The target was a GIY-YIG nuclease family protein from Bacteria candidate phyla, possibly a single domain of it.

Target sequence: MIPRLIQTYLPDGSLEGIKVIELSESPIKAFVVPRIKLSDVKKRSEINQPSLYLLINSSDNQLYIGESENFYHRVKNHDQSKDFWDLAIAIVSNTNSLEKSDVKYLESLAVEKAQATAAMTVLNKTVPARNNVHEFKVHTLEKILEDTAMIAESLGFSIFASKKDTEEESIWHLSAKKSNAKAQFRGDKFVILAGSIIDKSYAPSWAKAFPKSLVERDELLTANSKDLGDVFEVTNNISTRSPNHAGGLVSGRSINAWIGWKNKDGKTMDEVMRREEI

Starting minibinder: SILDAGENILANYRDFDDEDIREAIRELEAAGAKFVSERETENYLILTFRAPDGHYLILAVPRSFLRRRRRR

In silico complex, binder last:
């Protein structure tokens, strides 16, 4: 449902106190707990159930993700042994329907996603092993994680892969002369995928105008491709700064990335991605 | 007056193309909520309102949603 309503309750009437967050059409409740108010959360019986929790240093953009059967008791121990954080966000079920296995699954998935996106500095050193949960719960748990990310983002913390990152996993194609390349957004990069075919040729006018780009192209293709005569076949992914940068590497000429790259349905980036309007 | 002045126009948080979003805003205001701020995040436009009882009501609107009367 769009839009989503996030209700933020202030039990103490203070923005510096604990916040209780409910999200429309979501089975979860969130507790936003400043570190200096940690003892006050003990009064709330809702924390006496399995939870996913986030420990945040807001100034340094740091994140630690954990799970527990009791948020207060677990985080109290962290307060003695971890001192980086100033804010915690605890996620619990409104109906006591999350089991220990569910929050372990959520923790593993959350750490994996947070490390992959690197939107914050993730202090978890490893991804916890992924346990099994009942198959019908997987979708529900993924929705809970999406809701968790929305709540955190509303508080100023981009912690997980965005909807934009999911759309960026689409494979894009560029055909130019003998080139037939595949590429994909990964984080803030646009990656030319192994298996791409790249025409060795280039436009002389492009080479004259951008001699450093020509040198870079030769170095990247030589290091990451096998020579098939008239073309290279990319054997290792090639990370690029942008679809325009990748377009130059693939075609050896200036291209308009918005119309040159096409998805599996033949649609351009301009057709399927929101343009920023000025 | 400031409601029709350039400031109100520049901060026109109500003016979305999507009717459901406009209706959600109208429902909040009809219940007495007052607009506080608009903030853009990675995935959302975050519209913050303060309820009459002092709590906050936040609409998370996907960034893909366009405002009405866009100028070129």
């Amino acid at each position: 449902m769009i839009p989503r309503l996030i209700q933020t309750y202030l039990p103490d009437g203070s923005l510096e106190g604990i916040k209780v967050i409910e999200l429309s059409e979501s089975p979860i409740k969130a507790f936003v707990v400043p570190r200096i108010k940690l003892s006050d959360v003990k009064k709330r019986s809702e924390i006496n159930q399995p939870s996913l929790y986030l420990l945040i240093n807001s100034s340094d953009n740091q994140l630690y993700i954990g799970e527990s059967e009791n948020f207060y008791h677990r985080v109290k121990n962290h307060d003695q042994s971890k001192d980086f954080w100033d804010l915690a966000i605890a996620i619990v079920s409104n109906t006591n329907s999350l089991e220990k296995s569910d929050v372990k699954y959520l923790e593993s998935l959350a750490v994996e996603k947070a490390q992959a996106t690197a939107a914050m500095t993730v202090l978890n050193k490893t991804v916890p092993a992924r346990n099994n949960v009942h198959e019908f719960k997987v979708h529900t748990l993924e929705k809970i994680l999406e809701d968790t990310a929305m709540i955190a983002e509303s508080l100023g913390f981009s912690i997980f892969a965005s909807k934009k990152d999911t759309e960026e996993e689409s494979i894009w194609h560029l055909s130019a002369k003998k080139s037939n390349a595949k590429a994909q957004f990964r984080g803030d990069k646009f990656v030319i995928l192994a298996g791409s075919i790249i025409d060795k040729s280039y436009a002389p006018s492009w080479a004259k105008a951008f001699p450093k780009s020509l040198v870079e192209r030769d170095e990247l293709l030589t290091a990451n491709s096998k020579d098939l005569g008239d073309v290279f076949e990319v054997t290792n992914n090639i990370s690029t700064r942008s679809p325009n940068h990748a377009g130059g590497l693939v075609s050896g000429r200036s291209i308009n990335a918005w119309i040159g790259w096409k998805n599996k349905d033949g649609k351009t980036m301009d057709e399927v991605m929101r343009r920023e309007e000025i | 007056s400031i409601l029709d002045a350039g400031e109100n126009i520049l901060a026109n948080y109500r003016d979305f193309d999507d009717e459901d979003i406009r209706e959600a805003i109208r429902e909040l205001e009809a219940a007495g909520a007052k607009f506080v701020s608009e903030r853009e995040t990675e995935n959302y436009l975050i519209l913050t309102f303060r309820a009459p009882d002092g709590h906050y009501l936040i609409l998370a609107v996907p960034r893909s949603f366009l405002r009405r009367r866009r100028r070129r």

All structures, and all judgments of whether binding rose, fell or held, were computed rather than measured.

## Design 1: p.Ile58Pro

The template, meaning the best binder so far, was initially the starting sequence. Its Ile58, in the third strand, lay against target Ile6 and shared a backbone hydrogen bond with it. The proline swap was predicted to destabilize binding severely, and no reliable complex emerged. Proline lacks an amide hydrogen and probably disrupted the pairing between binder and target strands.

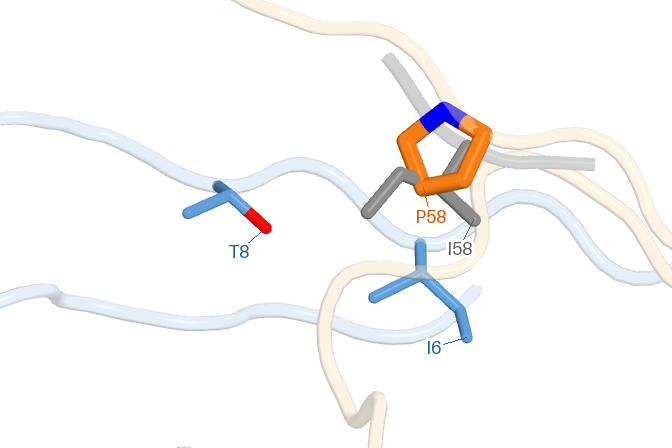
p.Ile58Pro overlaid on the template pose near target Ile6 and Thr8, with the old side chain gray, the new one orange and target residues blue. These views use one predicted model apiece and draw its polar contacts as dashes; the text counts only contacts that most of the models share.

## Design 2: p.Ala30Glu + p.Phe65Arg

Neither Ala30 in the binder's first helix nor Phe65 in its second touched the target consistently. Carrying both swaps, the binder was predicted to bind worse than the template. Glu30 made no lasting contact, while Arg65 hydrogen-bonded to the backbone of target Met1. The binder shifted, separating its Ile21 from target Pro3 and its His55 from target Leu10, losses that may have outweighed the new bond.

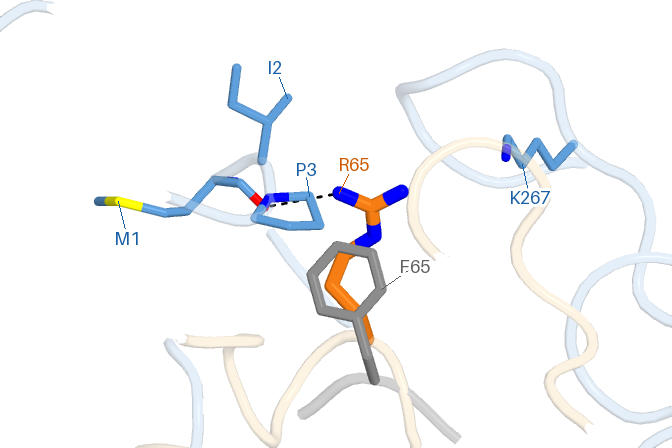
p.Phe65Arg near target Met1, Ile2 and Pro3, with the template overlaid on the new pose.

## Design 3: p.Ile58Thr + p.Ala60Glu

Binder Ile58 and Ala60 paired through their backbones with target Ile6 and Arg4, respectively. With these swaps in place, predicted binding was far weaker than for the template, and the pose was uncertain. Threonine offers less nonpolar surface and glutamate adds bulk and charge, so either could have disturbed the pairing.

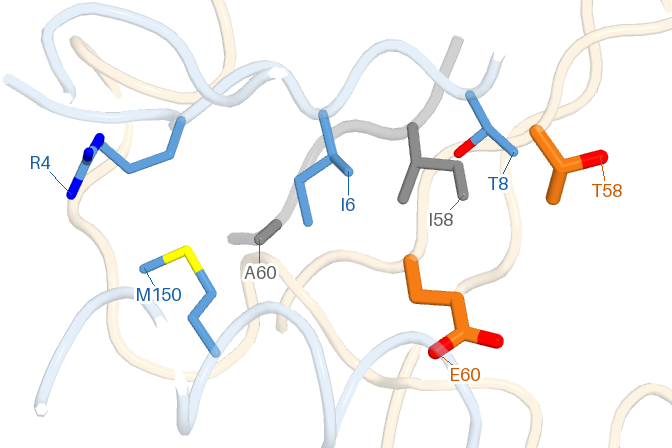
p.Ile58Thr + p.Ala60Glu overlaid on the template pose near target Arg4 and Ile6.

## Design 4: p.Ala60Gln

This swap altered only binder Ala60, the backbone partner of target Arg4. The design fell far below the template in predicted binding and could not be placed with confidence. Glutamine can form the same backbone bonds, which suggested that its longer, polar side chain fitted poorly between the proteins.

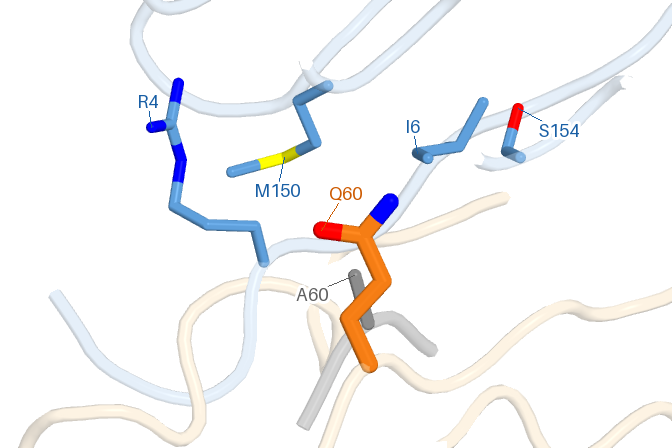
p.Ala60Gln overlaid on the template pose near target Arg4, Ile6 and Met150.

## Design 5: p.Ser64Thr

Ser64, in the binder's second helix, had no persistent target contact. The computed call on threonine was much worse than the template, with no dependable pose. The contacts did not explain so large an effect from one added methyl group.

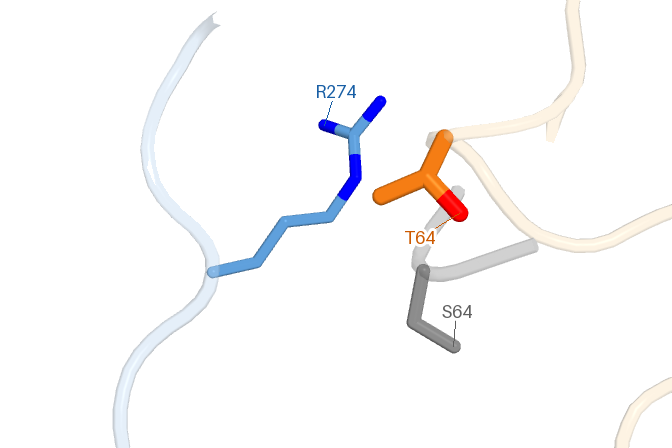
p.Ser64Thr overlaid on the template pose near target Arg274.

## Design 6: p.Arg39Met + p.Ser64Arg

Arg39, in the binder's first strand, hydrogen-bonded to the backbone of target Ser154, whereas binder Ser64 lacked a regular partner. The variant appeared, in the prediction, to bind far less strongly than the template, and its placement was unresolved. Methionine cannot donate that side-chain bond, but position 64 had already proved sensitive, leaving the cause ambiguous.

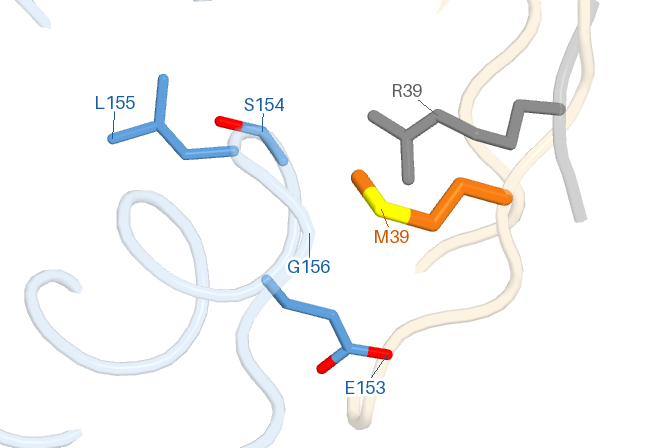
p.Arg39Met overlaid on the template pose near target Glu153 and Ser154.

## Design 7: p.Tyr56Thr + p.Phe65Arg

Binder Tyr56 paired with the backbone of target Thr8 and rested on target Leu10 and Leu15; binder Phe65 had no stable contact. Together, the swaps were predicted to be strongly destabilizing for binding, and no convincing complex formed. Threonine probably could not cover the leucines as the aromatic ring had, although Arg65 may also have contributed.

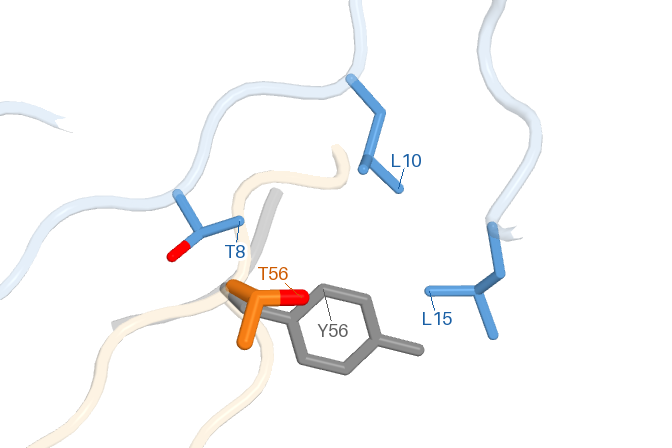
p.Tyr56Thr overlaid on the template pose near target Thr8, Leu10 and Leu15.

## Design 8: p.Arg39Gln + p.Arg70Ala

Binder Arg39 bonded to the backbone of target Ser154, and Arg70, in the binder's second helix, formed a salt bridge with target Glu277. Carrying these swaps, the binder was expected to bind far worse than the template. No pose was trustworthy. Alanine cannot form the bridge, and glutamine may have been too short to reach the serine, but their effects were not separated.

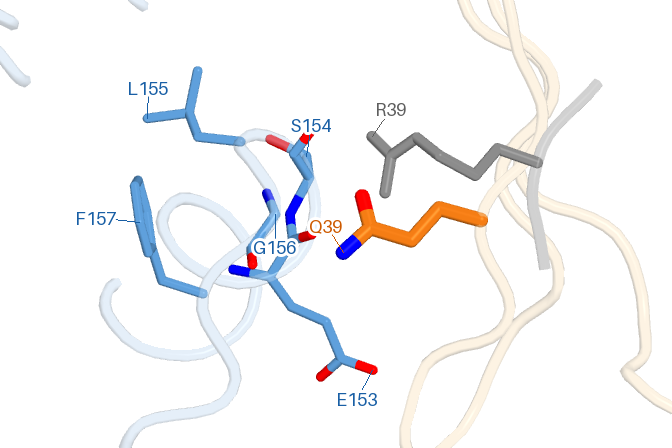
p.Arg39Gln overlaid on the template pose near target Ser154 and Gly156.

## Design 9: p.Glu42Ser + p.Tyr44Val

Glu42, in a binder loop, hydrogen-bonded through its backbone to target Glu153, while Tyr44, in the second strand, leaned on target Met150 and Glu153. With both swapped, modelled binding was much weaker than for the template, and the binder's position was uncertain. The smaller side chains plausibly left this target helix poorly covered, though neither was tested alone.

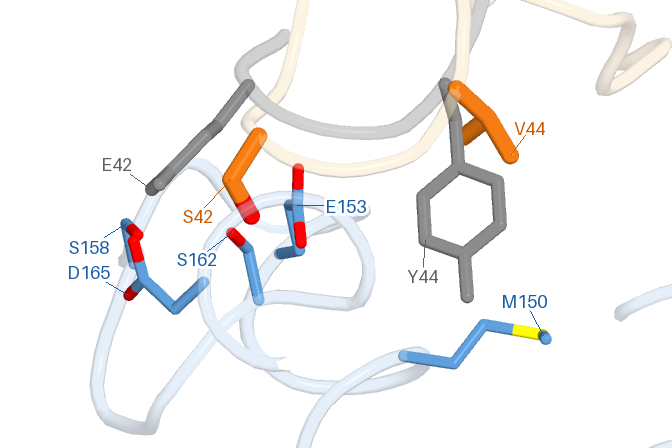
p.Glu42Ser + p.Tyr44Val overlaid on the template pose near target Met150 and Glu153.

## Design 10: p.Ala60Leu

Leucine replaced binder Ala60 at the backbone link to target Arg4. The design underperformed the template in predicted binding, though less severely than the glutamine variant, and also lacked a reliable pose. A nonpolar side chain may have suited the surroundings better while still being too large.

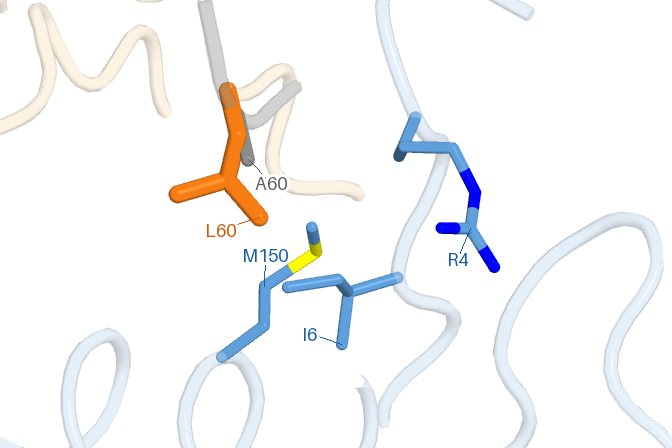
p.Ala60Leu overlaid on the template pose near target Arg4, Ile6 and Met150.

## Design 11: p.Ala24Phe + p.Ala60Gly

Ala24, in the binder's first helix, made no regular target contact, while binder Ala60 paired with target Arg4. The computed call was far worse than the template, with no well-defined complex. Crowding at position 60 could not explain this result. Glycine may have loosened the strand, or phenylalanine may have disturbed the helix's packing.

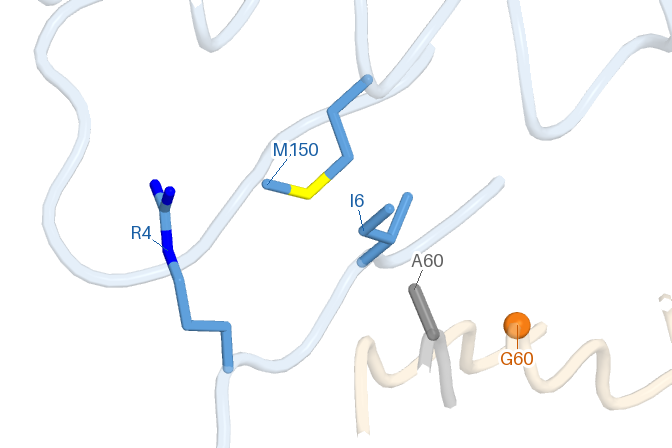
p.Ala60Gly near target Arg4, Ile6 and Met150.

## Design 12: p.Glu42Ile

Binder Glu42 had engaged the target only through its backbone bond to Glu153. The isoleucine variant was predicted to bind more strongly than the template. Ile42 kept that bond and settled against target Ala161, Asp165 and Thr166. The gain probably came from added nonpolar contact, perhaps helped by removing a negative charge from an acidic neighborhood. This design became the template.

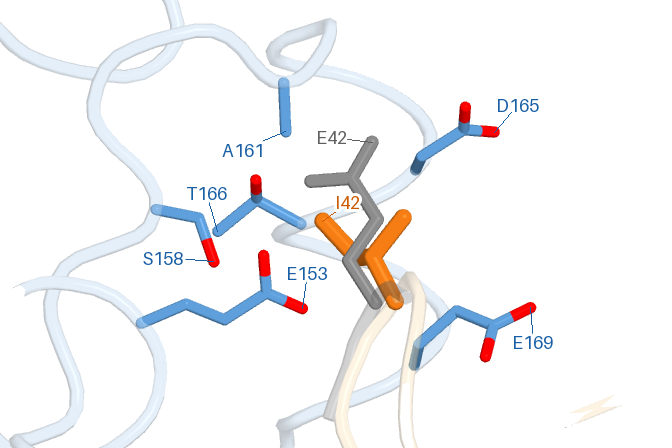
p.Glu42Ile near target Glu153, Ala161, Asp165 and Thr166, with the previous template overlaid on the new pose.

## Design 13: p.Thr41His + p.Ala60Trp

In the binder's loop, Thr41 touched and hydrogen-bonded to target Glu153; binder Ala60 still paired with target Arg4. The swaps were predicted to destabilize binding greatly relative to the template, and no credible pose was found. Tryptophan was probably too bulky, consistent with the other enlargements at position 60, although histidine may also have upset the loop.

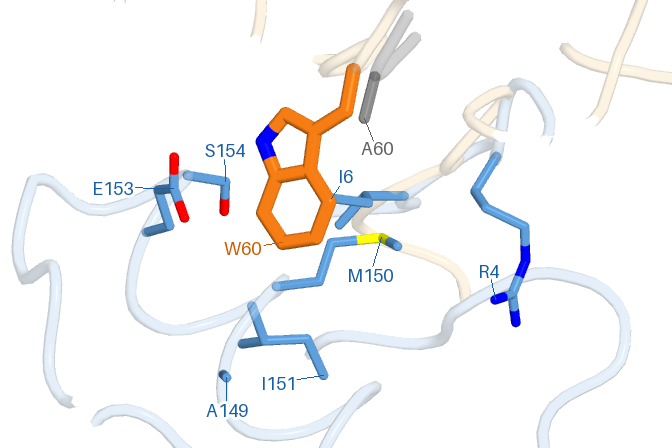
p.Ala60Trp overlaid on the template pose near target Arg4, Ile6, Met150 and Ser154.

## Design 14: p.Ile46Phe + p.Arg63Leu

Ile46, in the binder's second strand, touched target Ser154, and Arg63, in its second helix, formed a salt bridge with target Glu169. Carrying both swaps, the binder was predicted to bind far better than the template. Phe46 reached target Ile6 and Glu153 as well as Ser154, while Leu63 had no lasting target contact. Binder Ile21 and Leu28 also parted from target Pro3 and Leu5, respectively. The ring may have filled space between the target's strand and helix, but neither swap was isolated. Both were carried forward.

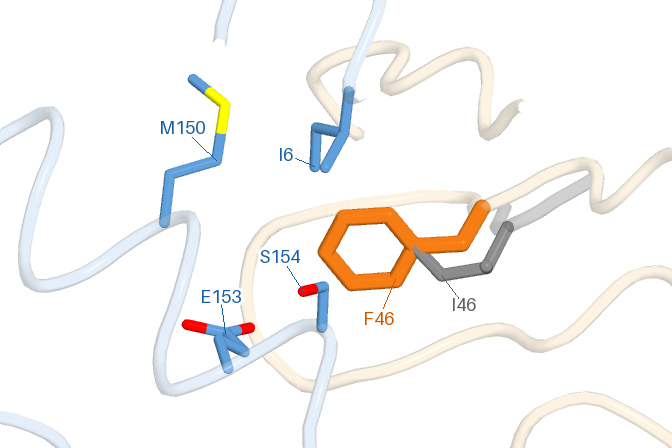
p.Ile46Phe near target Ile6, Met150, Glu153 and Ser154.

## What the predictions favored

The best design overall carried p.Glu42Ile + p.Ile46Phe + p.Arg63Leu. Its interface was modelled with confidence, and its predicted binding far exceeded that of the starting binder.

Final sequence: SILDAGENILANYRDFDDEDIREAIRELEAAGAKFVSERETINYLFLTFRAPDGHYLILAVPLSFLRRRRRR

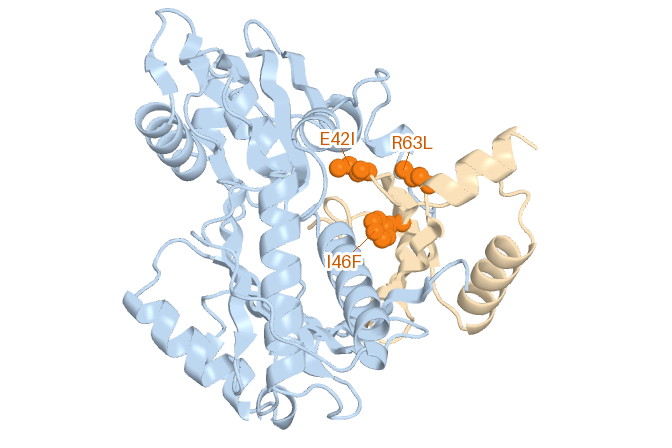
The final complex, with the target pale blue, the binder pale orange and the swapped side chains as orange spheres.

The predictions favored a binder strand paired with target Arg4, Ile6 and Thr8. Along it, the best design retained aromatic Tyr56 over the target's leucines, branched, nonpolar Ile58 and small Ala60. Proline at 58 and larger residues at 60 were disfavored, and glycine at 60 found no support.

Around target Glu153 and Ser154, the favored binder kept hydrogen bonds from Arg39, Thr41 and Asn43, together with the ring of Tyr44. Nonpolar Ile42 was the only individually demonstrated gain, while aromatic Phe46 was favored in combination with Leu63. The predictions argued for preserving binder Ser64 and, on the weaker evidence of paired swaps, against replacing Phe65 or Arg70, removing the arginine at 39, or shrinking the tyrosines at 44 and 56.